# Shaping an antibody interface on a PqqD family protein

A histidine at the end of an acid-rich helix marked the binding site on the target, a PqqD family protein from Myxococcia. Beside it lay a nonpolar patch bordered by further acidic residues. The binder was an antibody Fv. All structures and binding effects described here were computed, and none was measured.

Target sequence: MGTAMPEVSDRRVPRRKDTLTHEVTDTDEVVIYDSNGPQLLVLNDMAAGIWLMIDGKRTIDDITGEIVNHVEAECATVTRDVLAFLGQLEQRKLIAWQEAT

Starting Fv: VH: QVQLVQSGAEMKKPGSSVKVSCKASGGTLNDRIVDWVRQAPGQGLEWMGGINTKDGTTKYAEKFQGRLTITADRATNTAYMELSSLRFEDTAIYYCARGLGRFIKSNNMIYWGQGTLVTVSS VL: DIVMTQSPLSLPVTPGEPASISCRSNQSLVKNGSSSFLNWYLQRPGQSPQVLIYFITNRFPGVPDRFSGSGSGTDFTLKISRVEAEDVGVYYCMQSTQLPVTFGPGTKVDIK

The predicted pose of the binder on its target:
Amino acid sequence: MGTAMPEVSDRRVPRRKDTLTHEVTDTDEVVIYDSNGPQLLVLNDMAAGIWLMIDGKRTIDDITGEIVNHVEAECATVTRDVLAFLGQLEQRKLIAWQEAT
Amino acid sequence: QVQLVQSGAEMKKPGSSVKVSCKASGGTLNDRIVDWVRQAPGQGLEWMGGINTKDGTTKYAEKFQGRLTITADRATNTAYMELSSLRFEDTAIYYCARGLGRFIKSNNMIYWGQGTLVTVSS
Amino acid sequence: DIVMTQSPLSLPVTPGEPASISCRSNQSLVKNGSSSFLNWYLQRPGQSPQVLIYFITNRFPGVPDRFSGSGSGTDFTLKISRVEAEDVGVYYCMQSTQLPVTFGPGTKVDIK
Repeated sequence: MGTAMPEVSDRRVPRRKDTLTHEVTDTDEVVIYDSNGPQLLVLNDMAAGIWLMIDGKRTIDDITGEIVNHVEAECATVTRDVLAFLGQLEQRKLIAWQEAT
Repeated sequence: QVQLVQSGAEMKKPGSSVKVSCKASGGTLNDRIVDWVRQAPGQGLEWMGGINTKDGTTKYAEKFQGRLTITADRATNTAYMELSSLRFEDTAIYYCARGLGRFIKSNNMIYWGQGTLVTVSS
Repeated sequence: DIVMTQSPLSLPVTPGEPASISCRSNQSLVKNGSSSFLNWYLQRPGQSPQVLIYFITNRFPGVPDRFSGSGSGTDFTLKISRVEAEDVGVYYCMQSTQLPVTFGPGTKVDIK
């Protein structure tokens, strides 16, 4: 599915704001904090997976492929969810886009 | 915090079988991948196999195929491994490990049990 | 099977100094056009392995920020910016790109 379905290439590379950390709850949710600040977000399932794939080197296409490799979900659903979630993170200034190399 | 508690040490003779349990507390083994890894004295880590507790599907390393059985019991939050036809080289510490939820297509081994020493001697 | 190697196998350190451990695979850890996950574990003397870094770069909660992971393809690195006495033990990398899951042979970190 991932390798066989690169229909639209998206080579943008997100990176996390440098001061963010996370915790993992006993139900495997990912909780994001900014330095010693309050809890910012609680992420489950798909959103948690997407967050963990953001490393400043993976393109959006790479992130989508990683999710499809590790999570039971339809490729079309993953593509939409990745774009939507990254948009939400950008609006909250929790990610920025890596400059072209 | 998820904690995996394994059954106690075993002394076994060659040709016999051993069954090791792995029970979770502070979390669940259900709808996760649970892996079994062993470590012979002075050696590294060796993956033996794993179970997807959502559908009961098991995968085994080829060298253990035929003598390793991995099971899980949803009601008791416990996974098991049973290794038969024990040999001297099966002397090792046996670990269970659980991955993160929803990543059931990969073996990400985040939480580890304390280990169970199995000694095979005559 | 994917063979994982580590360098060095033994790493004597002085507290306060940096340390770096290399992990290499004999096949790319890219699966179906996408990167795979590579994890790092520390096994302290007499203890079970504990996860330090998962999905190449994520520190597990509670792991000090002196630990960092990086790499892609076939070459991966764990760095410790300033080694402390509690960091002694054996460090293992692990790939789960394909079955069987395989570990590196371990790097023993010890105080000089």

Numbering runs sequentially along each chain, without an antibody numbering scheme. H: and L: mark the binder's heavy and light chains, and unprefixed residues, such as that histidine, H70, belong to the target. Each design was compared with the parent sequence, the best found up to that point, and its mutations were kept only if it improved on that parent.

## The acidic helix and CDR-H3

The first mutation, L:S34D, replaced a CDR-L1 serine that lay against G65 and E66. Predicted recognition of the target was far poorer than in the parent sequence. The variant could not be placed on the target with confidence, so its contacts were unknown. Repulsion was a likely cause, because the new carboxylate faced a helix carrying D61, D62 and E66.

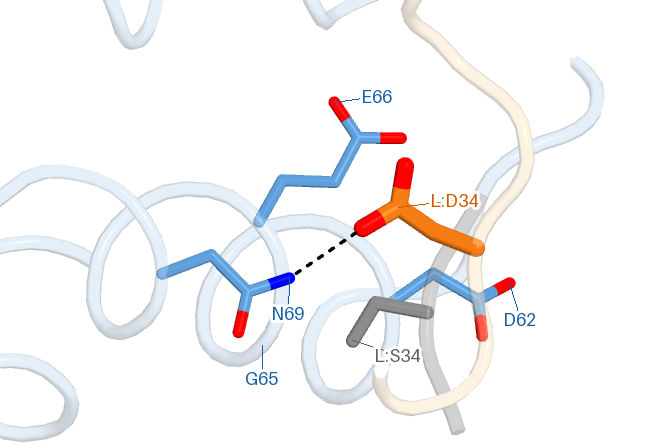
L:S34D is shown near D62, G65, E66 and N69, with the old side chain gray, the new one orange and target residues blue. These views use one predicted model apiece and draw its polar contacts as dashes; only those that persist from model to model count as bonds in the text.

In CDR-H3, H:R102F removed an arginine that formed a salt bridge with D45. The model estimated that this greatly boosted binding, and the design became the parent sequence. The phenylalanine packed against D28, V30, D45, A48, G49 and L52, while H:F103 gained contact with M53. Small residues such as glycine and alanine leave room for a ring on a helix surface, and burying that surface probably outweighed the lost ion pair.

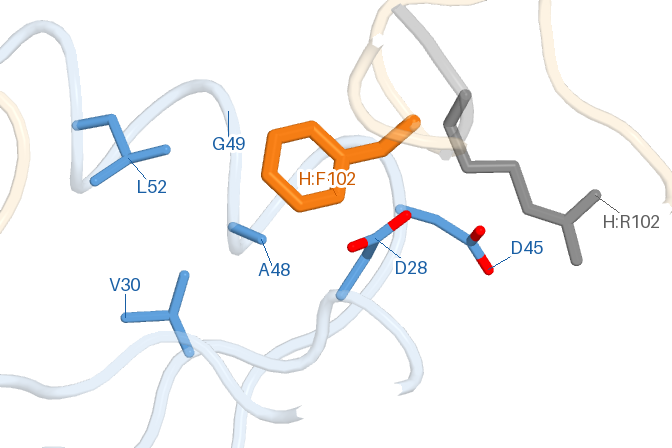
H:R102F is shown with D28, V30, D45, A48, G49 and L52.

L:S35N altered a serine that now only grazed E66. The variant was expected to come out behind the parent sequence. Asparagine reached E66 no better than serine had, and the contacts offered no explanation for the decline.

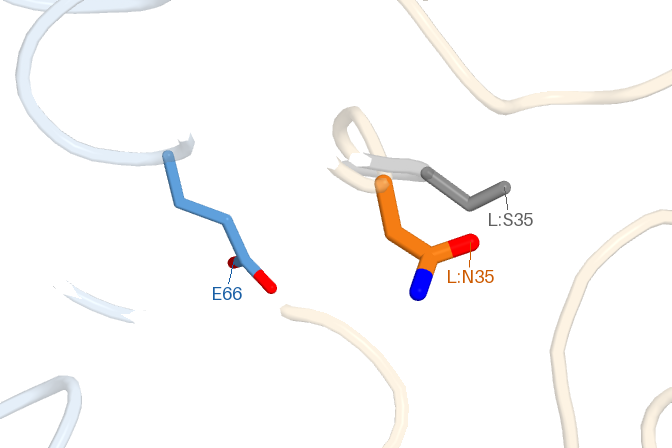
L:S35N is shown beside E66.

H:L100N exchanged a CDR-H3 leucine, which rested on D28, for a polar residue of similar size. Predicted binding trailed far behind that of the parent sequence. The asparagine scarcely met D28, H:F103 lost V71, and the hydrogen bonds from H:S106 to H70 and from L:N58 to the L52 backbone disappeared. Such scattered losses suggested that the leucine helped seat the whole loop.

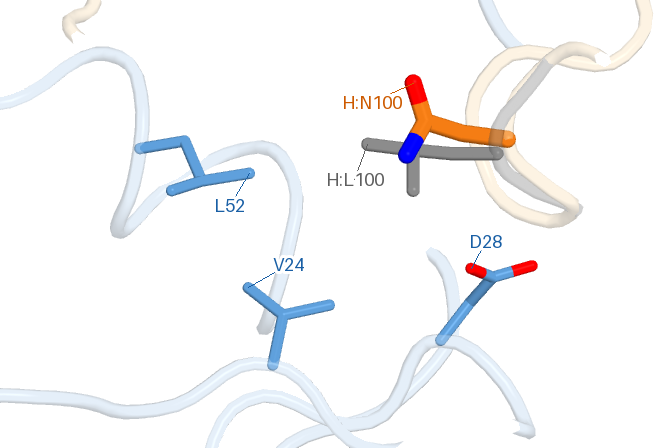
H:L100N is shown with V24, D28 and L52.

H:F102K + H:N108Y changed both the ring lying on the patch around G49 and a CDR-H3 asparagine at the fringe of H70. In the calculation, this binder badly underperformed the parent sequence. No reliable model of the complex emerged. Losing the ring was a plausible cause, but its effect could not be separated from that of the added tyrosine.

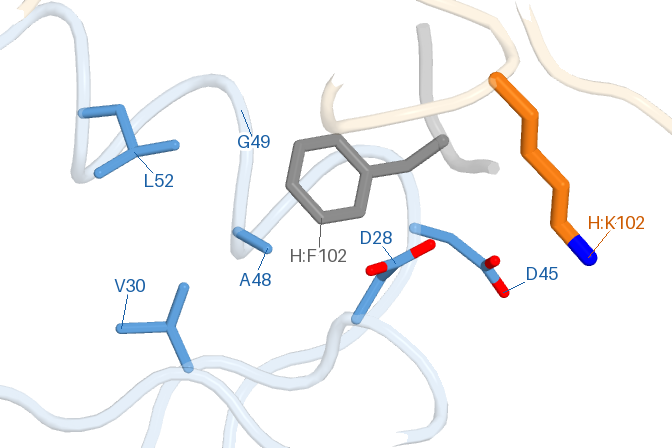
H:F102K is shown with D28, V30, D45, A48, G49 and L52.

## The loops around H70

H:I104N replaced a CDR-H3 isoleucine that packed on E72 and shared a backbone hydrogen bond with H70. The variant was predicted to keep roughly the affinity of the parent sequence, which stayed unchanged. Asparagine preserved the H70 bond and added one to the E72 backbone, while the salt bridge between H:K54 and E72 was lost. The position seemed to act mainly through its backbone, leaving some freedom in the side chain.

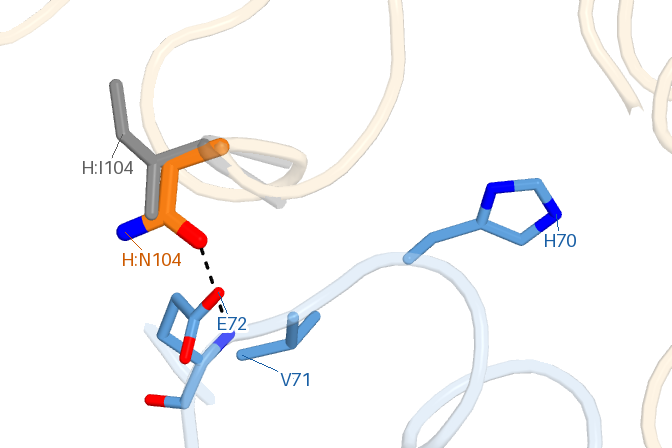
H:I104N is shown with H70, V71 and E72.

L:S34N placed a neutral amide where serine touched G65. Modelled recognition of the target was poorer than in the parent sequence. The asparagine reached both G65 and E66, but H:F102 shifted from D28 and A48 toward M46 and V71, and H:K54 lost its salt bridge. These changes gave no clear cause, although the milder penalty compared with aspartate was consistent with charge repulsion in that earlier design.

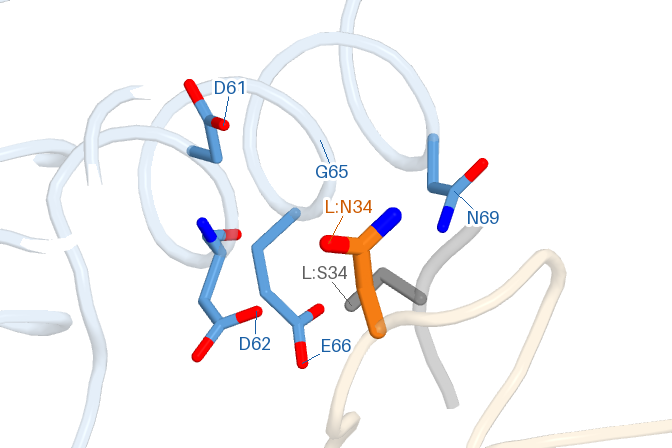
L:S34N is shown with D61, D62, G65, E66 and N69.

H:L100S + H:N108H altered the leucine on D28 together with the asparagine that brushed H70. The model estimated that the pair sharply diminished binding. Serine hardly reached D28, and histidine found no stable partner. H:F102 also lost G49, H:V2 lost D26, and the H:K54 salt bridge broke. The result fitted a need for leucine's nonpolar bulk, although the histidine may have contributed.

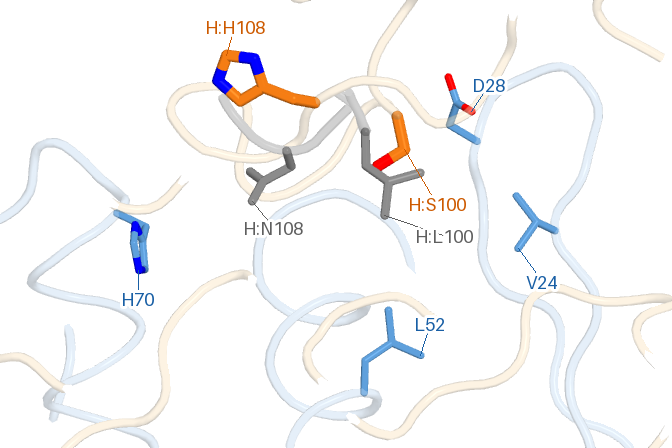
H:L100S + H:N108H is shown with V24, D28, L52 and H70.

## The light-chain side

In CDR-L2, L:F55G removed a ring that packed on M53 and H70, at a position whose backbone bonded to R58. This design was expected to fall behind the parent sequence. Glycine kept the backbone bond but lost the packing, and L:N58 lost its own bond to R58. Neighbouring L:Y54 gained contacts with M53 and the L52 backbone, apparently too little to make up for the ring.

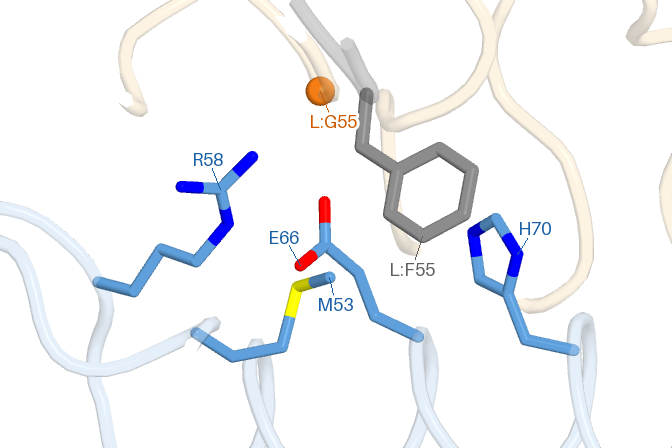
L:F55G is shown with M53, R58, E66 and H70.

Further along the same loop, L:F60W enlarged an aromatic residue that rested on V24. Predicted binding surpassed that of the parent sequence, and the mutation was carried forward. Tryptophan also packed on V24, while L:P61 lost that contact and L:S36 lost E66 and H70. The broader ring may have covered the valine more effectively, but the contacts alone did not account for the gain.

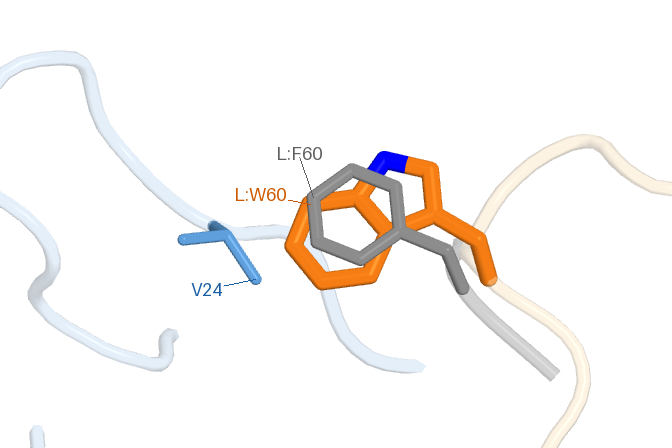
L:F60W is shown beside V24.

L:S35N was then examined in the new background, where the serine still made only glancing contact with E66. The modelled binder performed like the parent sequence and was not retained. Asparagine now packed on E66 and L:Y54 bonded to the L52 backbone, but H:K105 lost its contacts with V68 and N69. The gains and losses may have cancelled.

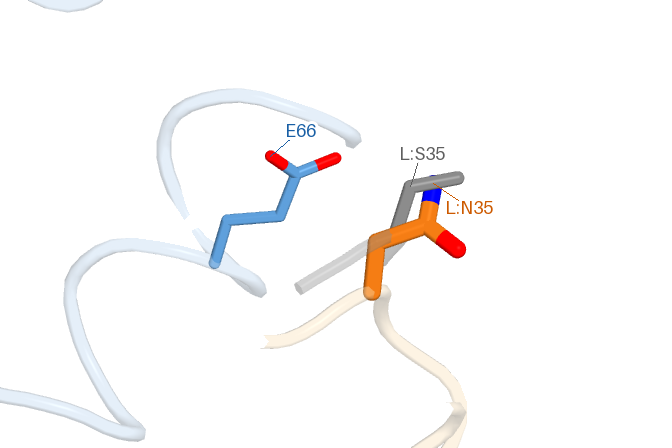
L:S35N is shown next to E66.

## The nonpolar patch and its borders

H:F103P replaced the CDR-H3 phenylalanine that spanned G49, L52, M53, H70 and V71. The variant was predicted to lose much of its affinity for the target. Proline retained only a faint contact with H70, and the bonds from H:R32, H:K54 and H:K105 to T27, E72 and V68, respectively, were lost. It probably left the patch uncovered, and its constrained backbone may also have distorted the loop.

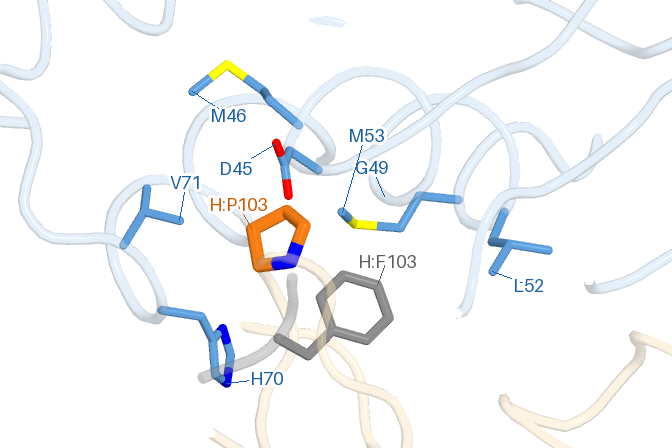
H:F103P is shown with D45, M46, G49, L52, M53, H70 and V71.

H:I104N + L:S34H changed the isoleucine whose backbone bonded to H70 and the serine lying on G65 and E66. Predicted recognition improved over the parent sequence, and both mutations were kept. H:N104 preserved the backbone bond, while L:H34 extended its packing to D61. H:F102 traded D28 and A48 for M46, I67 and V71, and the H:K54 salt bridge was lost.

Similar shifts had accompanied the unfavourable L:S34N, so they could not by themselves explain the gain. Histidine, which can donate hydrogen bonds and sometimes carries a positive charge, plausibly suited the acidic helix. H:I104N alone had been neutral in an earlier parent, which also pointed toward the histidine, but L:S34H was never tested singly.

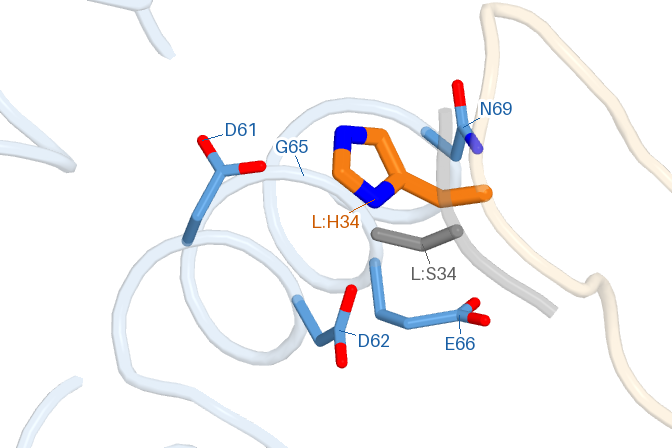
L:S34H is shown with D61, D62, G65, E66 and N69.

L:F37M exchanged a CDR-L1 ring packed on H70 for a flexible nonpolar chain. The model estimated that binding was essentially unchanged, and the parent sequence stood. Methionine maintained the H70 contact, although H:F103 lost L52. Nonpolar packing seemed to suffice here without an aromatic ring.

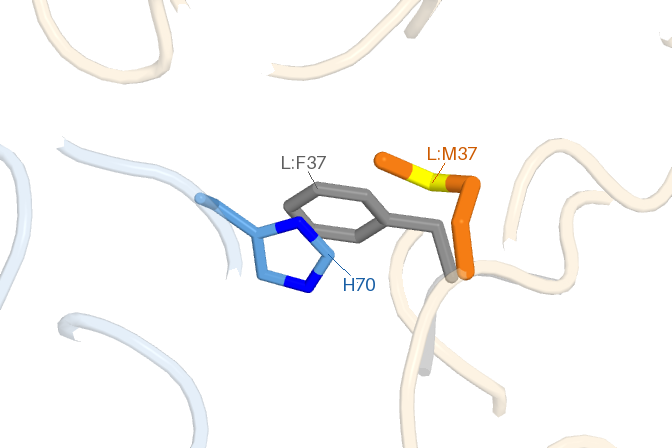
L:F37M is shown beside H70.

H:L100K introduced a positive charge in place of the leucine resting on D28. The design was expected to come out far behind the parent sequence. Lysine touched V24, D28 and L52 and bonded to the D28 backbone, yet it formed no salt bridge. H:R32 and L:N58 lost their bonds to the T27 and I54 backbones. Partly burying an unpaired charge probably cost more than the extra contacts returned, in keeping with the poor predictions for other polar residues here.

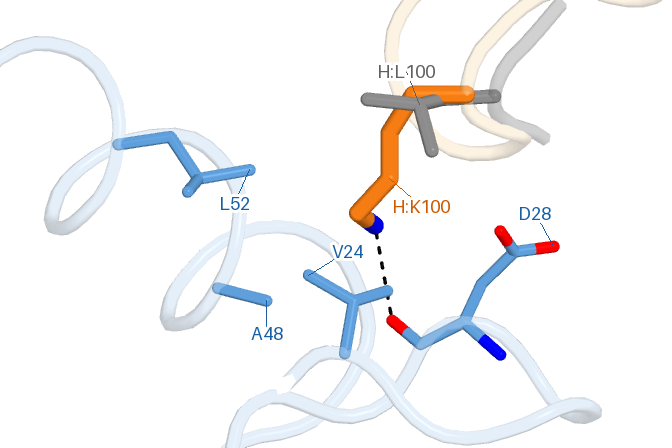
H:L100K is shown with V24, D28, A48 and L52.

L:H34I replaced the histidine lying across D61, G65 and E66. Computed binding trailed that of the parent sequence. Isoleucine packed on D62, G65 and E66, and L:N58 lost its bond to the I54 backbone. A purely nonpolar side chain offered the carboxylates no partner, which suggested that histidine's chemistry mattered beyond its bulk.

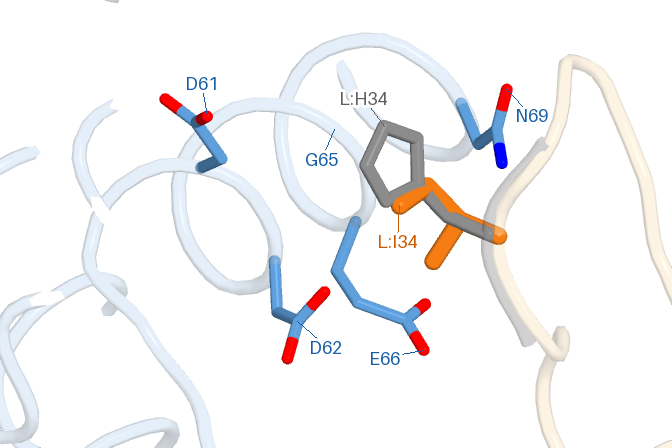
L:H34I is shown with D61, D62, G65, E66 and N69.

H:F102K + L:H34A changed the phenylalanine on D45, M46, G49, I67 and V71, along with the histidine on D61, G65 and E66. The modelled binder severely underperformed the parent sequence. Lysine touched only D45, without restoring the original arginine's salt bridge, and alanine no longer reached D61. Contacts with T27, I54 and D55 were also lost. Uncovering the nonpolar patch was a likely cause, but the two mutations could not be weighed separately.

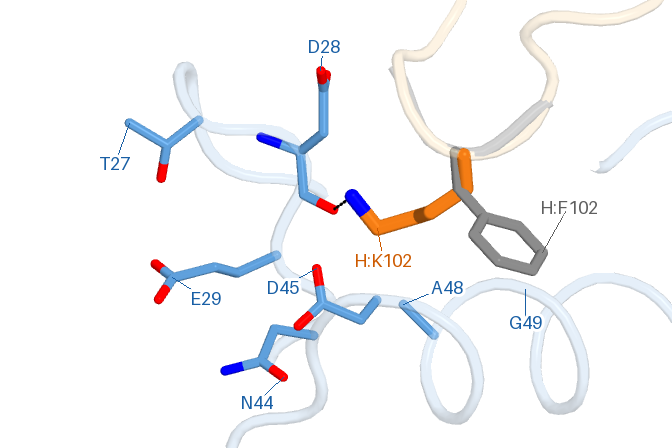
H:F102K is shown with D28, D45, A48, G49 and their neighbours.

L:Y54W altered a framework tyrosine that packed on L52 and hydrogen-bonded to its backbone. The variant was predicted to keep about the affinity of the parent sequence and was not adopted. Tryptophan gave up the bond but packed on both L52 and M53, while H:F103 moved from G49 and L52 toward I67. The larger ring appeared to redistribute the packing without improving it.

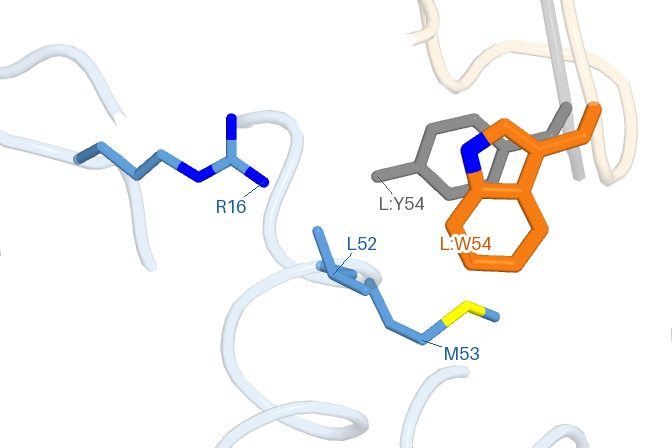
L:Y54W is shown with R16, L52 and M53.

## What the target favoured

The best design carried H:R102F + H:I104N + L:S34H + L:F60W. It had a confidently modelled interface and was predicted to bind far better than the starting Fv.

Best Fv: VH: QVQLVQSGAEMKKPGSSVKVSCKASGGTLNDRIVDWVRQAPGQGLEWMGGINTKDGTTKYAEKFQGRLTITADRATNTAYMELSSLRFEDTAIYYCARGLGFFNKSNNMIYWGQGTLVTVSS VL: DIVMTQSPLSLPVTPGEPASISCRSNQSLVKNGHSSFLNWYLQRPGQSPQVLIYFITNRWPGVPDRFSGSGSGTDFTLKISRVEAEDVGVYYCMQSTQLPVTFGPGTKVDIK

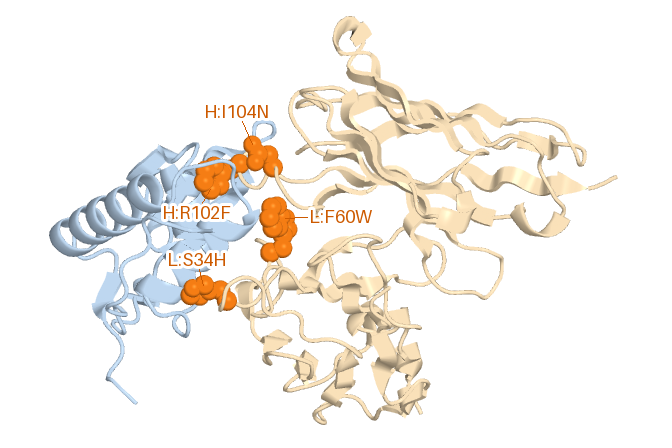
The whole final complex is shown with the target pale blue, the binder pale orange and the side chains that differ from the start as orange spheres.

The predictions favoured an aromatic core, with H:F102 and H:F103 covering the patch formed by M46, G49, L52, M53, I67 and V71. They also favoured nonpolar leucine at H:100, a ring at L:55 against M53, and tryptophan over phenylalanine at L:60 against V24. On the acidic helix, histidine was the preferred residue among those tried at L:34.

Polar contacts framed this core in the best model. H:R32 and H:R98 formed salt bridges with D28, the backbones of H:104 and H:105 bonded to H70, and L:N58 bonded to L52, I54 and R58. There was some latitude at H:104 (isoleucine or asparagine), L:37 (phenylalanine or methionine) and L:54 (tyrosine or tryptophan), whereas asparagine at L:35 offered no advantage.

The predictions argued against a negative charge at L:34, polar or charged residues at H:100, and removal of the rings at H:102, H:103 or L:55. Despite the target's many acidic residues, they favoured covering its nonpolar patch over placing positive charges there.